The binder covered a mostly helical surface of its target, an RNA polymerase sigma factor of the sigma-70 family from Cyclobacteriaceae. Leucines, isoleucines and aromatic rings lay there among charged side chains, facing the two helices of a 66-residue minibinder.

Target sequence: MKKTQTTNLDPNAEFPMLLMKHSKIMIVYADKSDLEVWNSFKNGDESAFNFIYRKHVRELYNYGMQICKQHEWVMDCLQAMFVDLRKRCIRLGDVRSIKGYLFTVFHRELFKLIRKKRKGEFVAIDESTDQFLIEASPETKLIAQELSGERKKELEEALNQLTKRERQAILLLYQEELNYKEIADLMEFKEVKTARSLVYKAMGKLKEIFNVNGCLK

Starting binder sequence: MSRRQRRRRDRFLKRVARRQRRYAKRLARELYASGLYSFAQARRIAFLEAVYRFLKELDEYDRRNA

The predicted pose of the binder on its target:
């Protein structure tokens, strides 16, 4: 029996299985640099494309869901982006980071889609990003309380005292694992040290807020 | 702070950031595997815990180097 794609499944069910690295493709490409993988992909190597897709799709999905809580919009954007990427592979230039490139493209395309769907009702991307990443739904607050209640609540409150850019930089670094160059590219900074300074300033602010509240031992 | 002290602190921050990012990835996987959390919930909890650990290490560093 041929297993057709039941791609309408809960993304949590499919994407976590990819985290376990069950694919031989992930093993074959594990030791290759981004340059090697990208060059293979540009030359039409299907295995290189599949590696790029499997390695990054879950991270992009999670990022998109934090920007907007619309599963179908995020999935549509991801699918369109990877289809376009595959079609254009021969014509693509070099990249310094596959992850940074994909996040930049995805961010832009998702932003366009959100604007179309909401017809400009919100200058909401910046506010939505901050709220999706930090600001608590009631469900999120309950979960944070469940693991380390008081500490998590106070950390969330401290994070909300940061600027939108500071919160975004911390999320990109810690949750999406972008390096400072990739963060600078995504946030449209001219210099990598600007992204690094932003993160260090943000963490320093958090430390001071947390110390004033007596939350660090 | 001198230029030398600033470079040392930057190297420390890079080490801690790398360590705590690795920790967050492992913790998120463990939380999700428990069956108690969605993937989004697991990642958020792991993110907050990793940030907390980073702040604790930074505070200890600053106290020792004050």
């Amino acid at each position: 029996m041929k297993k057709t794609q039941t791609t309408n499944l809960d993304p949590n069910a499919e994407f976590p299985m990819l985290l376990m690295k069950h694919s031989k493709i992930m093993i074959v490409y594990a030791d290759k640099s981004d340059l090697e993988v990208w060059n293979s992909f540009k030359n039409g190597d299907e295995s290189a494309f599949n590696f790029i897709y499997r390695k990054h799709v879950r991270e992009l999905y999670n990022y998109g869901m934090q920007i907007c809580k619309q599963h179908e919009w995020v999935m549509d954007c991801l699918q369109a982006m990877f289809v376009d990427l595959r079609k254009r592979c021969i014509r693509l230039g070099d990249v310094r980071s596959i992850k940074g490139y994909l996040f930049t493209v995805f961010h832009r395309e998702l932003f366009k889609l959100i604007r179309k769907k909401r017809k400009g009702e919100f200058v909401a991307i910046d506010e939505s990003t901050d709220q999706f990443l930090i600001e608590a739904s009631p469900e999120t607050k309950l979960i944070a309380q469940e693991l380390s209640g008081e500490r998590k609540k106070e950390l969330e409150e401290a994070l909300n005292q940061l600027t939108k850019r500071e919160r975004q930089a911390i999320l990109l670094l810690y949750q999406e694992e972008l390096n400072y160059k990739e963060i600078a590219d995504l946030m449209e900074f001219k210099e990598v040290k600007t992204a690094r300074s932003l993160v260090y300033k943000a963490m320093g602010k958090l430390k001071e807020i947390f110390n004033v509240n007596g939350c660090l031992k | 702070m001198s230029r030398r002290q600033r470079r040392r602190r930057d190297r420390f921050l890079k080490r801690v950031a790398r360590r705590q990012r690795r920790y967050a990835k492992r913790l998120a996987r463990e939380l999700y595997a428990s069956g108690l959390y969605s993937f989004a919930q697991a990642r958020r909890i792991a993110f907050l815990e990793a940030v907390y650990r980073f702040l604790k290490e930074l505070d200890e560093y600053d106290r020792r180097n004050a």

Every structure and every effect on binding described here was computed rather than measured. Each design added one or two substitutions to the template, meaning the best binder up to that point.

## Design 1: R21Q

R21Q, in the binder's first helix, was predicted to enhance affinity. The arginine had rested against target residues L173, Y174 and E177. Glutamine stayed against Y174 and E177 and hydrogen-bonded to the target backbone at L173 and L178, while the binder shifted its position. A shorter, neutral amide may have fitted this stretch of backbone better. This design became the template.

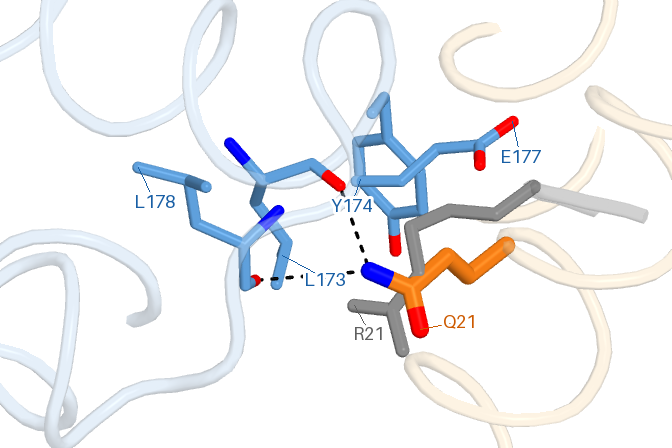
R21Q, with the old side chain in gray, the new one in orange, and target residues L173, Y174, E177 and L178 in blue. The close-ups each come from a single predicted structure, whose polar contacts are dashed; the discussion ignores those that don't recur across predictions.

## Design 2: L58I

L58I, in the second helix, seemed to leave predicted affinity lower. Leucine had touched both M203 and K207 of the target, whereas isoleucine reached only K207. Branching closer to the backbone probably cost the side chain its hydrophobic contact with the methionine. The template kept leucine.

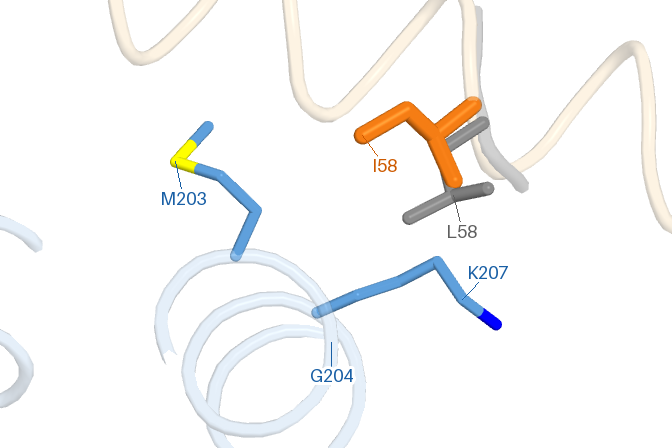
L58I beside target residues M203, G204 and K207.

## Design 3: Y52W

As for Y52W, the binder was expected to bind about as well as before. Tryptophan preserved this second-helix position's contacts with the target's R151, F210 and L216 and added L155, but binder L55 lost touch with target L216. Gain and loss may have cancelled, and the substitution was not kept.

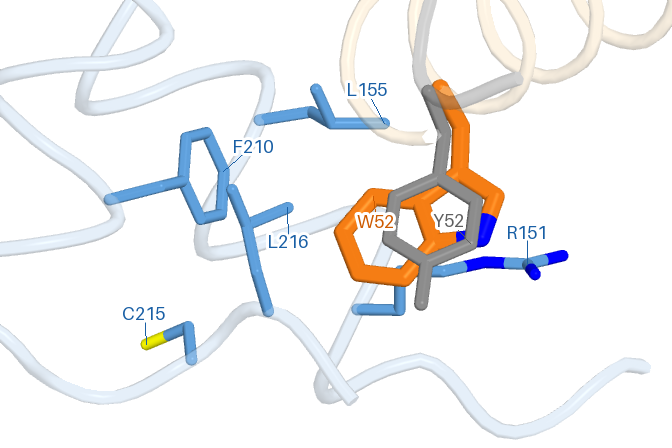
Y52W among target residues R151, L155, F210 and L216.

## Design 4: S38M

S38M, in the loop between the binder's helices, was computed to reduce affinity. Neither serine nor methionine made a lasting contact with the target. The binder shifted and its R43 gained a salt bridge to target E177, but these contacts did not explain the decline. Serine stayed.

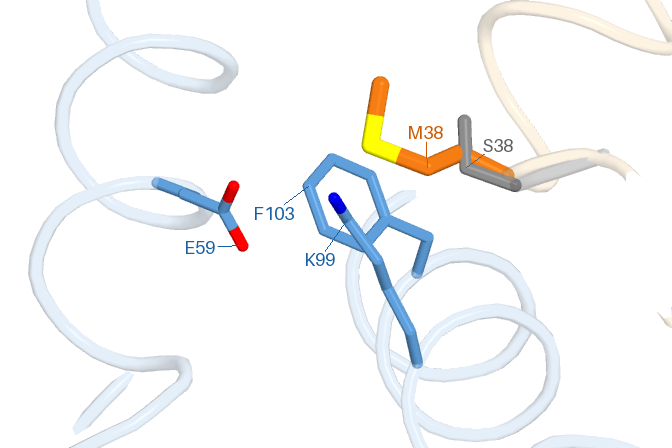
S38M with target residues E59, K99 and F103, the old binder superimposed on the new pose.

## Design 5: E49D

E49D appeared to leave modelled affinity where it was. The glutamate, on the second helix, had formed a salt bridge with target R151, while the shorter aspartate only grazed target L147. Binder Y52 picked up a hydrogen bond to R151, which perhaps compensated. The template was unchanged.

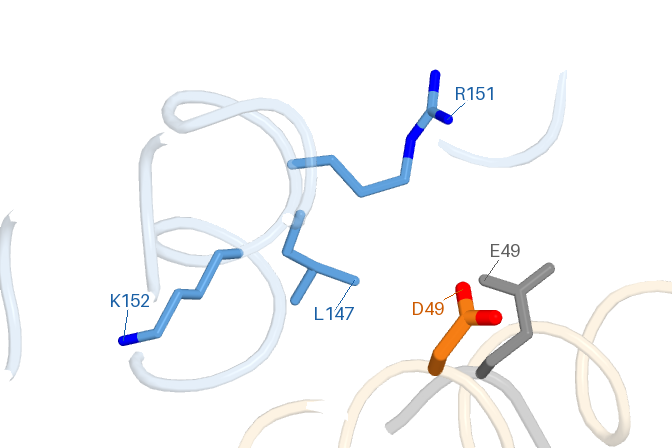
E49D near target residues L147, R151 and K152.

## Design 6: L13V and L48E

With L13V and L48E together, the binder was predicted to bind far worse. L13 in its first helix had leaned on target Y200, and L48 in its second had nestled among target K152, L155 and E156. The new binder could not be placed reliably. A negative charge in a leucine's seat, close to E156, was a plausible cause, although the smaller valine could also have contributed. Both were dropped.

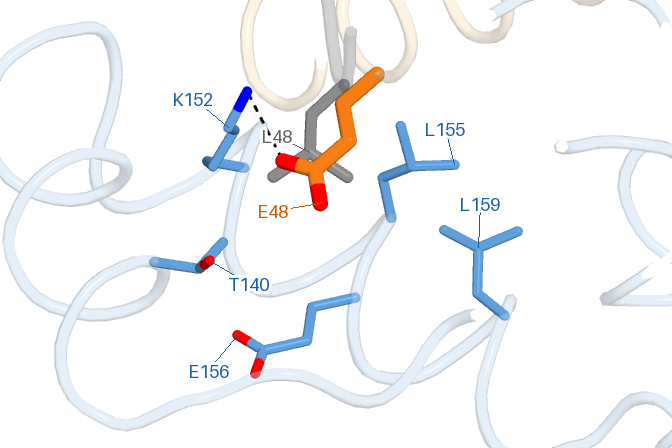
L48E with target residues K152, L155, E156 and L159.

## Design 7: Y23F and Y32R

The pair Y23F and Y32R came out as affinity-enhancing in the prediction. One removed a hydroxyl, and the other traded a ring for a positive charge. Neither first-helix position held a consistent target contact before or after, so the contacts offered no explanation, and neither substitution could be credited alone. Both entered the template.

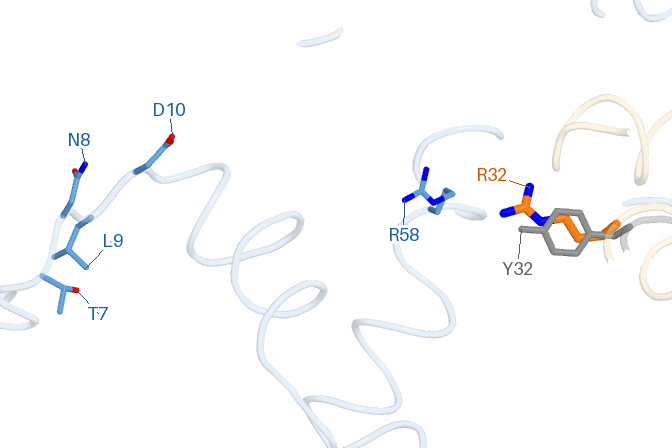
Y32R with target residues T7, N8, L9, D10 and R58.

## Design 8: Q41Y and Y52Q

Q41Y and Y52Q, both in the second helix, seemed to leave computed affinity far lower. Q41 had lain against target E139 and I143, and Y52 against target R151, F210 and L216. Afterwards, no dependable arrangement of the complex emerged. Crowding at position 41, the loss of a hydrophobic surface at 52, or both could have been responsible. Neither was carried forward.

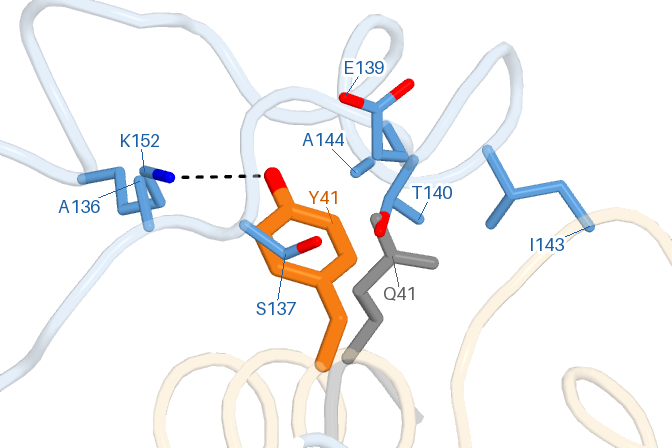
Q41Y near target residues E139, T140 and I143.

## Design 9: Q21W

As for Q21W, the binder ended up with far weaker predicted binding. Tryptophan still met target Y174 but gave up glutamine's hydrogen bonds to the target backbone. The binder moved, gaining contacts with target T140 and I143 while losing others, including the salt bridge from its R43 to target E176. Together with the arginine result, this suggested that the site suited a compact polar side chain. Glutamine remained.

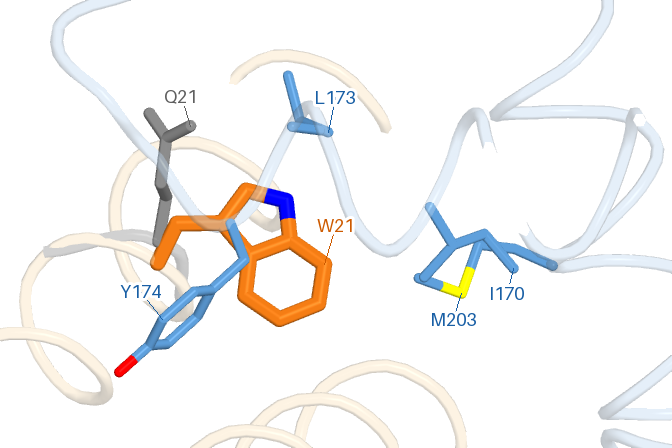
Q21W with target residues I170, L173, Y174 and M203, the old binder superimposed on the new pose.

## Design 10: L48T

L48T was modelled as reducing affinity. Where leucine had spanned the target's K152, L155 and E156, threonine reached only L155. Elsewhere, binder R9 came close to the similarly charged target K207. The position seemed to need a sizeable nonpolar side chain, a reading that also fitted the design containing L48E. Leucine was retained.

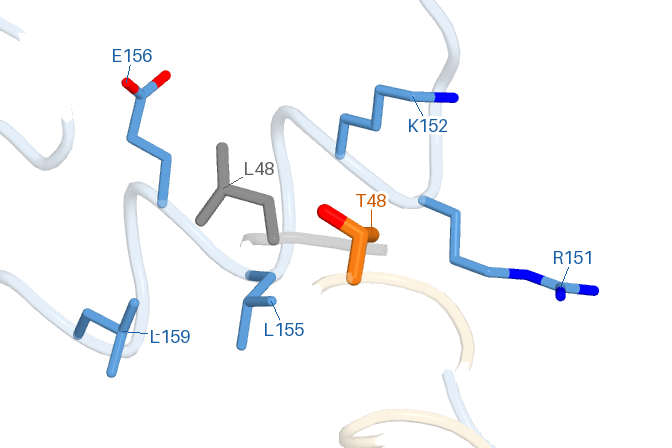
L48T beside target residues K152, L155 and E156.

## Design 11: V51M and K56L

V51M and K56L, in the second helix, appeared to leave predicted affinity much lower. Valine had touched target M203, and methionine extended to L155, Y174 and L206 as well. Leucine settled against target L216, which lysine had only brushed. The added contacts did not account for the loss. Methionine may have overfilled a tight space, but it was not tried alone. Both were set aside.

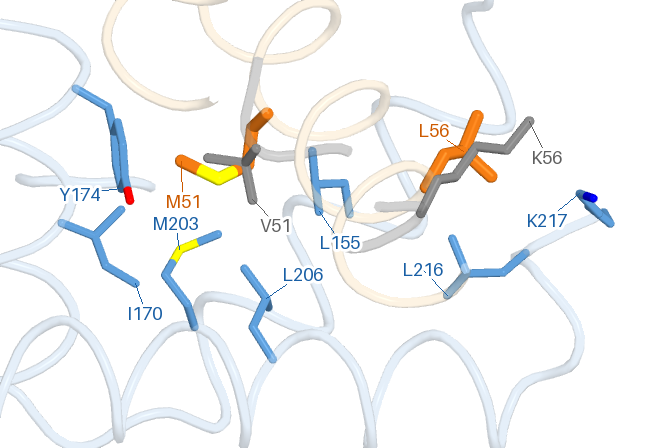
V51M and K56L with target residues L155, Y174, M203, L206 and L216.

## Design 12: A17D

With A17D, the binder was expected to bind far better. Alanine at this first-helix position had scarcely reached target Y174 and Y180. Aspartate hydrogen-bonded to both and to target Y200, and the binder shifted, bringing its K14 against target R196 and Y200. Tyrosine hydroxyls are good donors for a carboxylate, so aspartate probably satisfied a polar site that a methyl group could not. It joined the template.

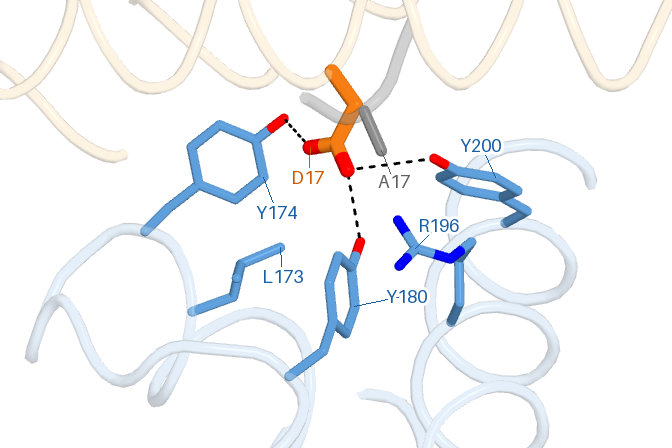
A17D among target residues Y174, Y180, R196 and Y200.

## Design 13: D10W and R43K

D10W and R43K together were computed to enhance affinity. In the first helix, aspartate had only skimmed target Y200, while tryptophan lay across R196, S197 and Y200. In the second, lysine kept arginine's links to target E176 and the Q175 backbone and added a salt bridge to target E59. The binder shifted, and its D17 paired with target R196. Broader packing, better charge pairing or both may have helped. Both substitutions were adopted.

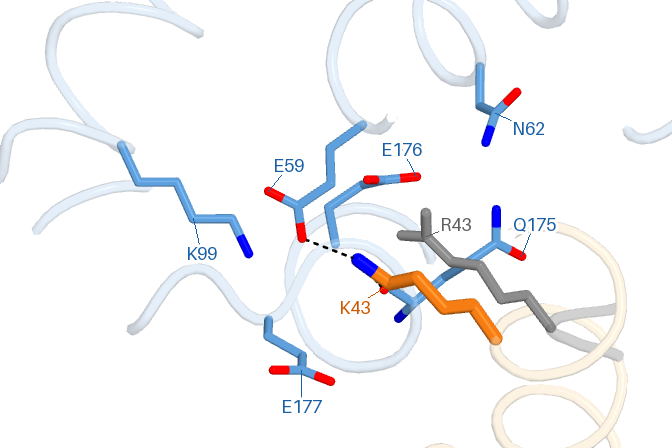
R43K with target residues E59, N62, Q175 and E176.

## Design 14: A24Y and I45M

A24Y and I45M seemed to leave expected affinity about level. Alanine in the first helix had made only glancing contact with target Y174, whereas tyrosine hydrogen-bonded to its backbone and rested against it and E177. Methionine in the second helix met target I143 and L147, as isoleucine had. Binder D17 lost its hydrogen bonding to Y174, possibly offsetting the gain. The template stood.

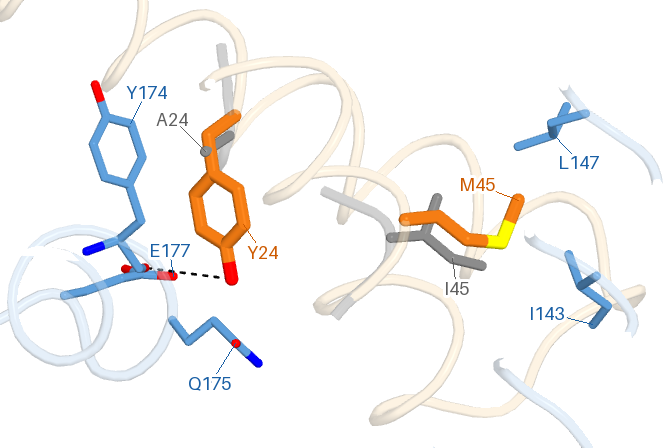
A24Y and I45M with target residues I143, L147, Y174 and E177.

## Design 15: Y52L and L55I

As for Y52L and L55I, predicted binding ended up much as before. Leucine at 52 held on to target R151 and F210 but not L216. Isoleucine, a helical turn along, preserved the contacts with target M203, L206, K207, F210 and L216. An aromatic ring at 52 was apparently dispensable in this pairing, perhaps because the position stayed hydrophobic. Neither substitution was kept.

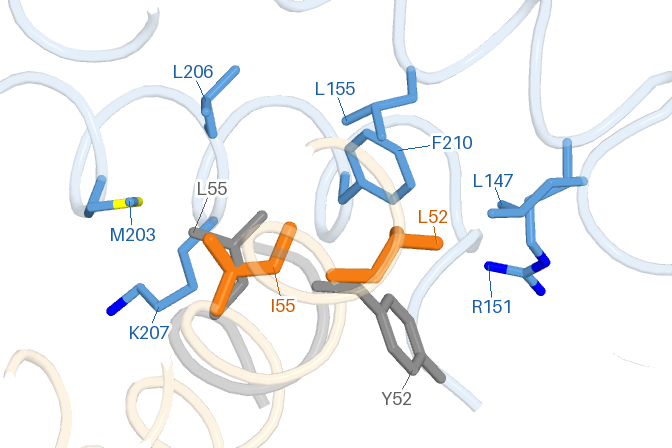
Y52L and L55I with target residues R151, M203, L206, K207 and F210.

## What the predictions favored

Design 13 was the best overall and was predicted to bind far better than the starting binder. It carried D10W, A17D, R21Q, Y23F, Y32R and R43K.

Its sequence: MSRRQRRRRWRFLKRVDRRQQRFAKRLARELRASGLYSFAQAKRIAFLEAVYRFLKELDEYDRRNA

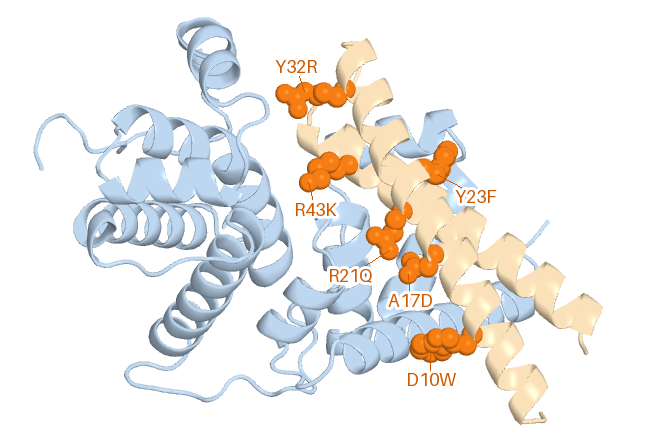
The whole final complex, with the target in pale blue, the binder in pale orange, and side chains that differ from the start as orange spheres.

On the binder's first helix, the predictions favored well-placed polar groups: a carboxylate at 17 facing the target's tyrosine cluster, and glutamine at 21 beside target L173 and Y174. Tryptophan at 10, over target Y200, was favored jointly with lysine at 43 on the second helix, between target E59 and E176.

The second helix supplied a hydrophobic face through F47, L48, V51, Y52, F54, L55 and L58, bordered by salt bridges. Leucine was preferred at 48 and 58, while 52 tolerated other hydrophobic side chains and the salt bridge at 49 could be given up.

The predictions argued against a bulky ring at 21, a small polar residue at 48, isoleucine at 58 and methionine at loop position 38. Charge at 48, an amide at 52 and extra bulk at 41 or 51 were also suspect, though each was tried only within a pair. Overall, they favored side chains matched to their sites in size and polarity over those that simply touched more of the target.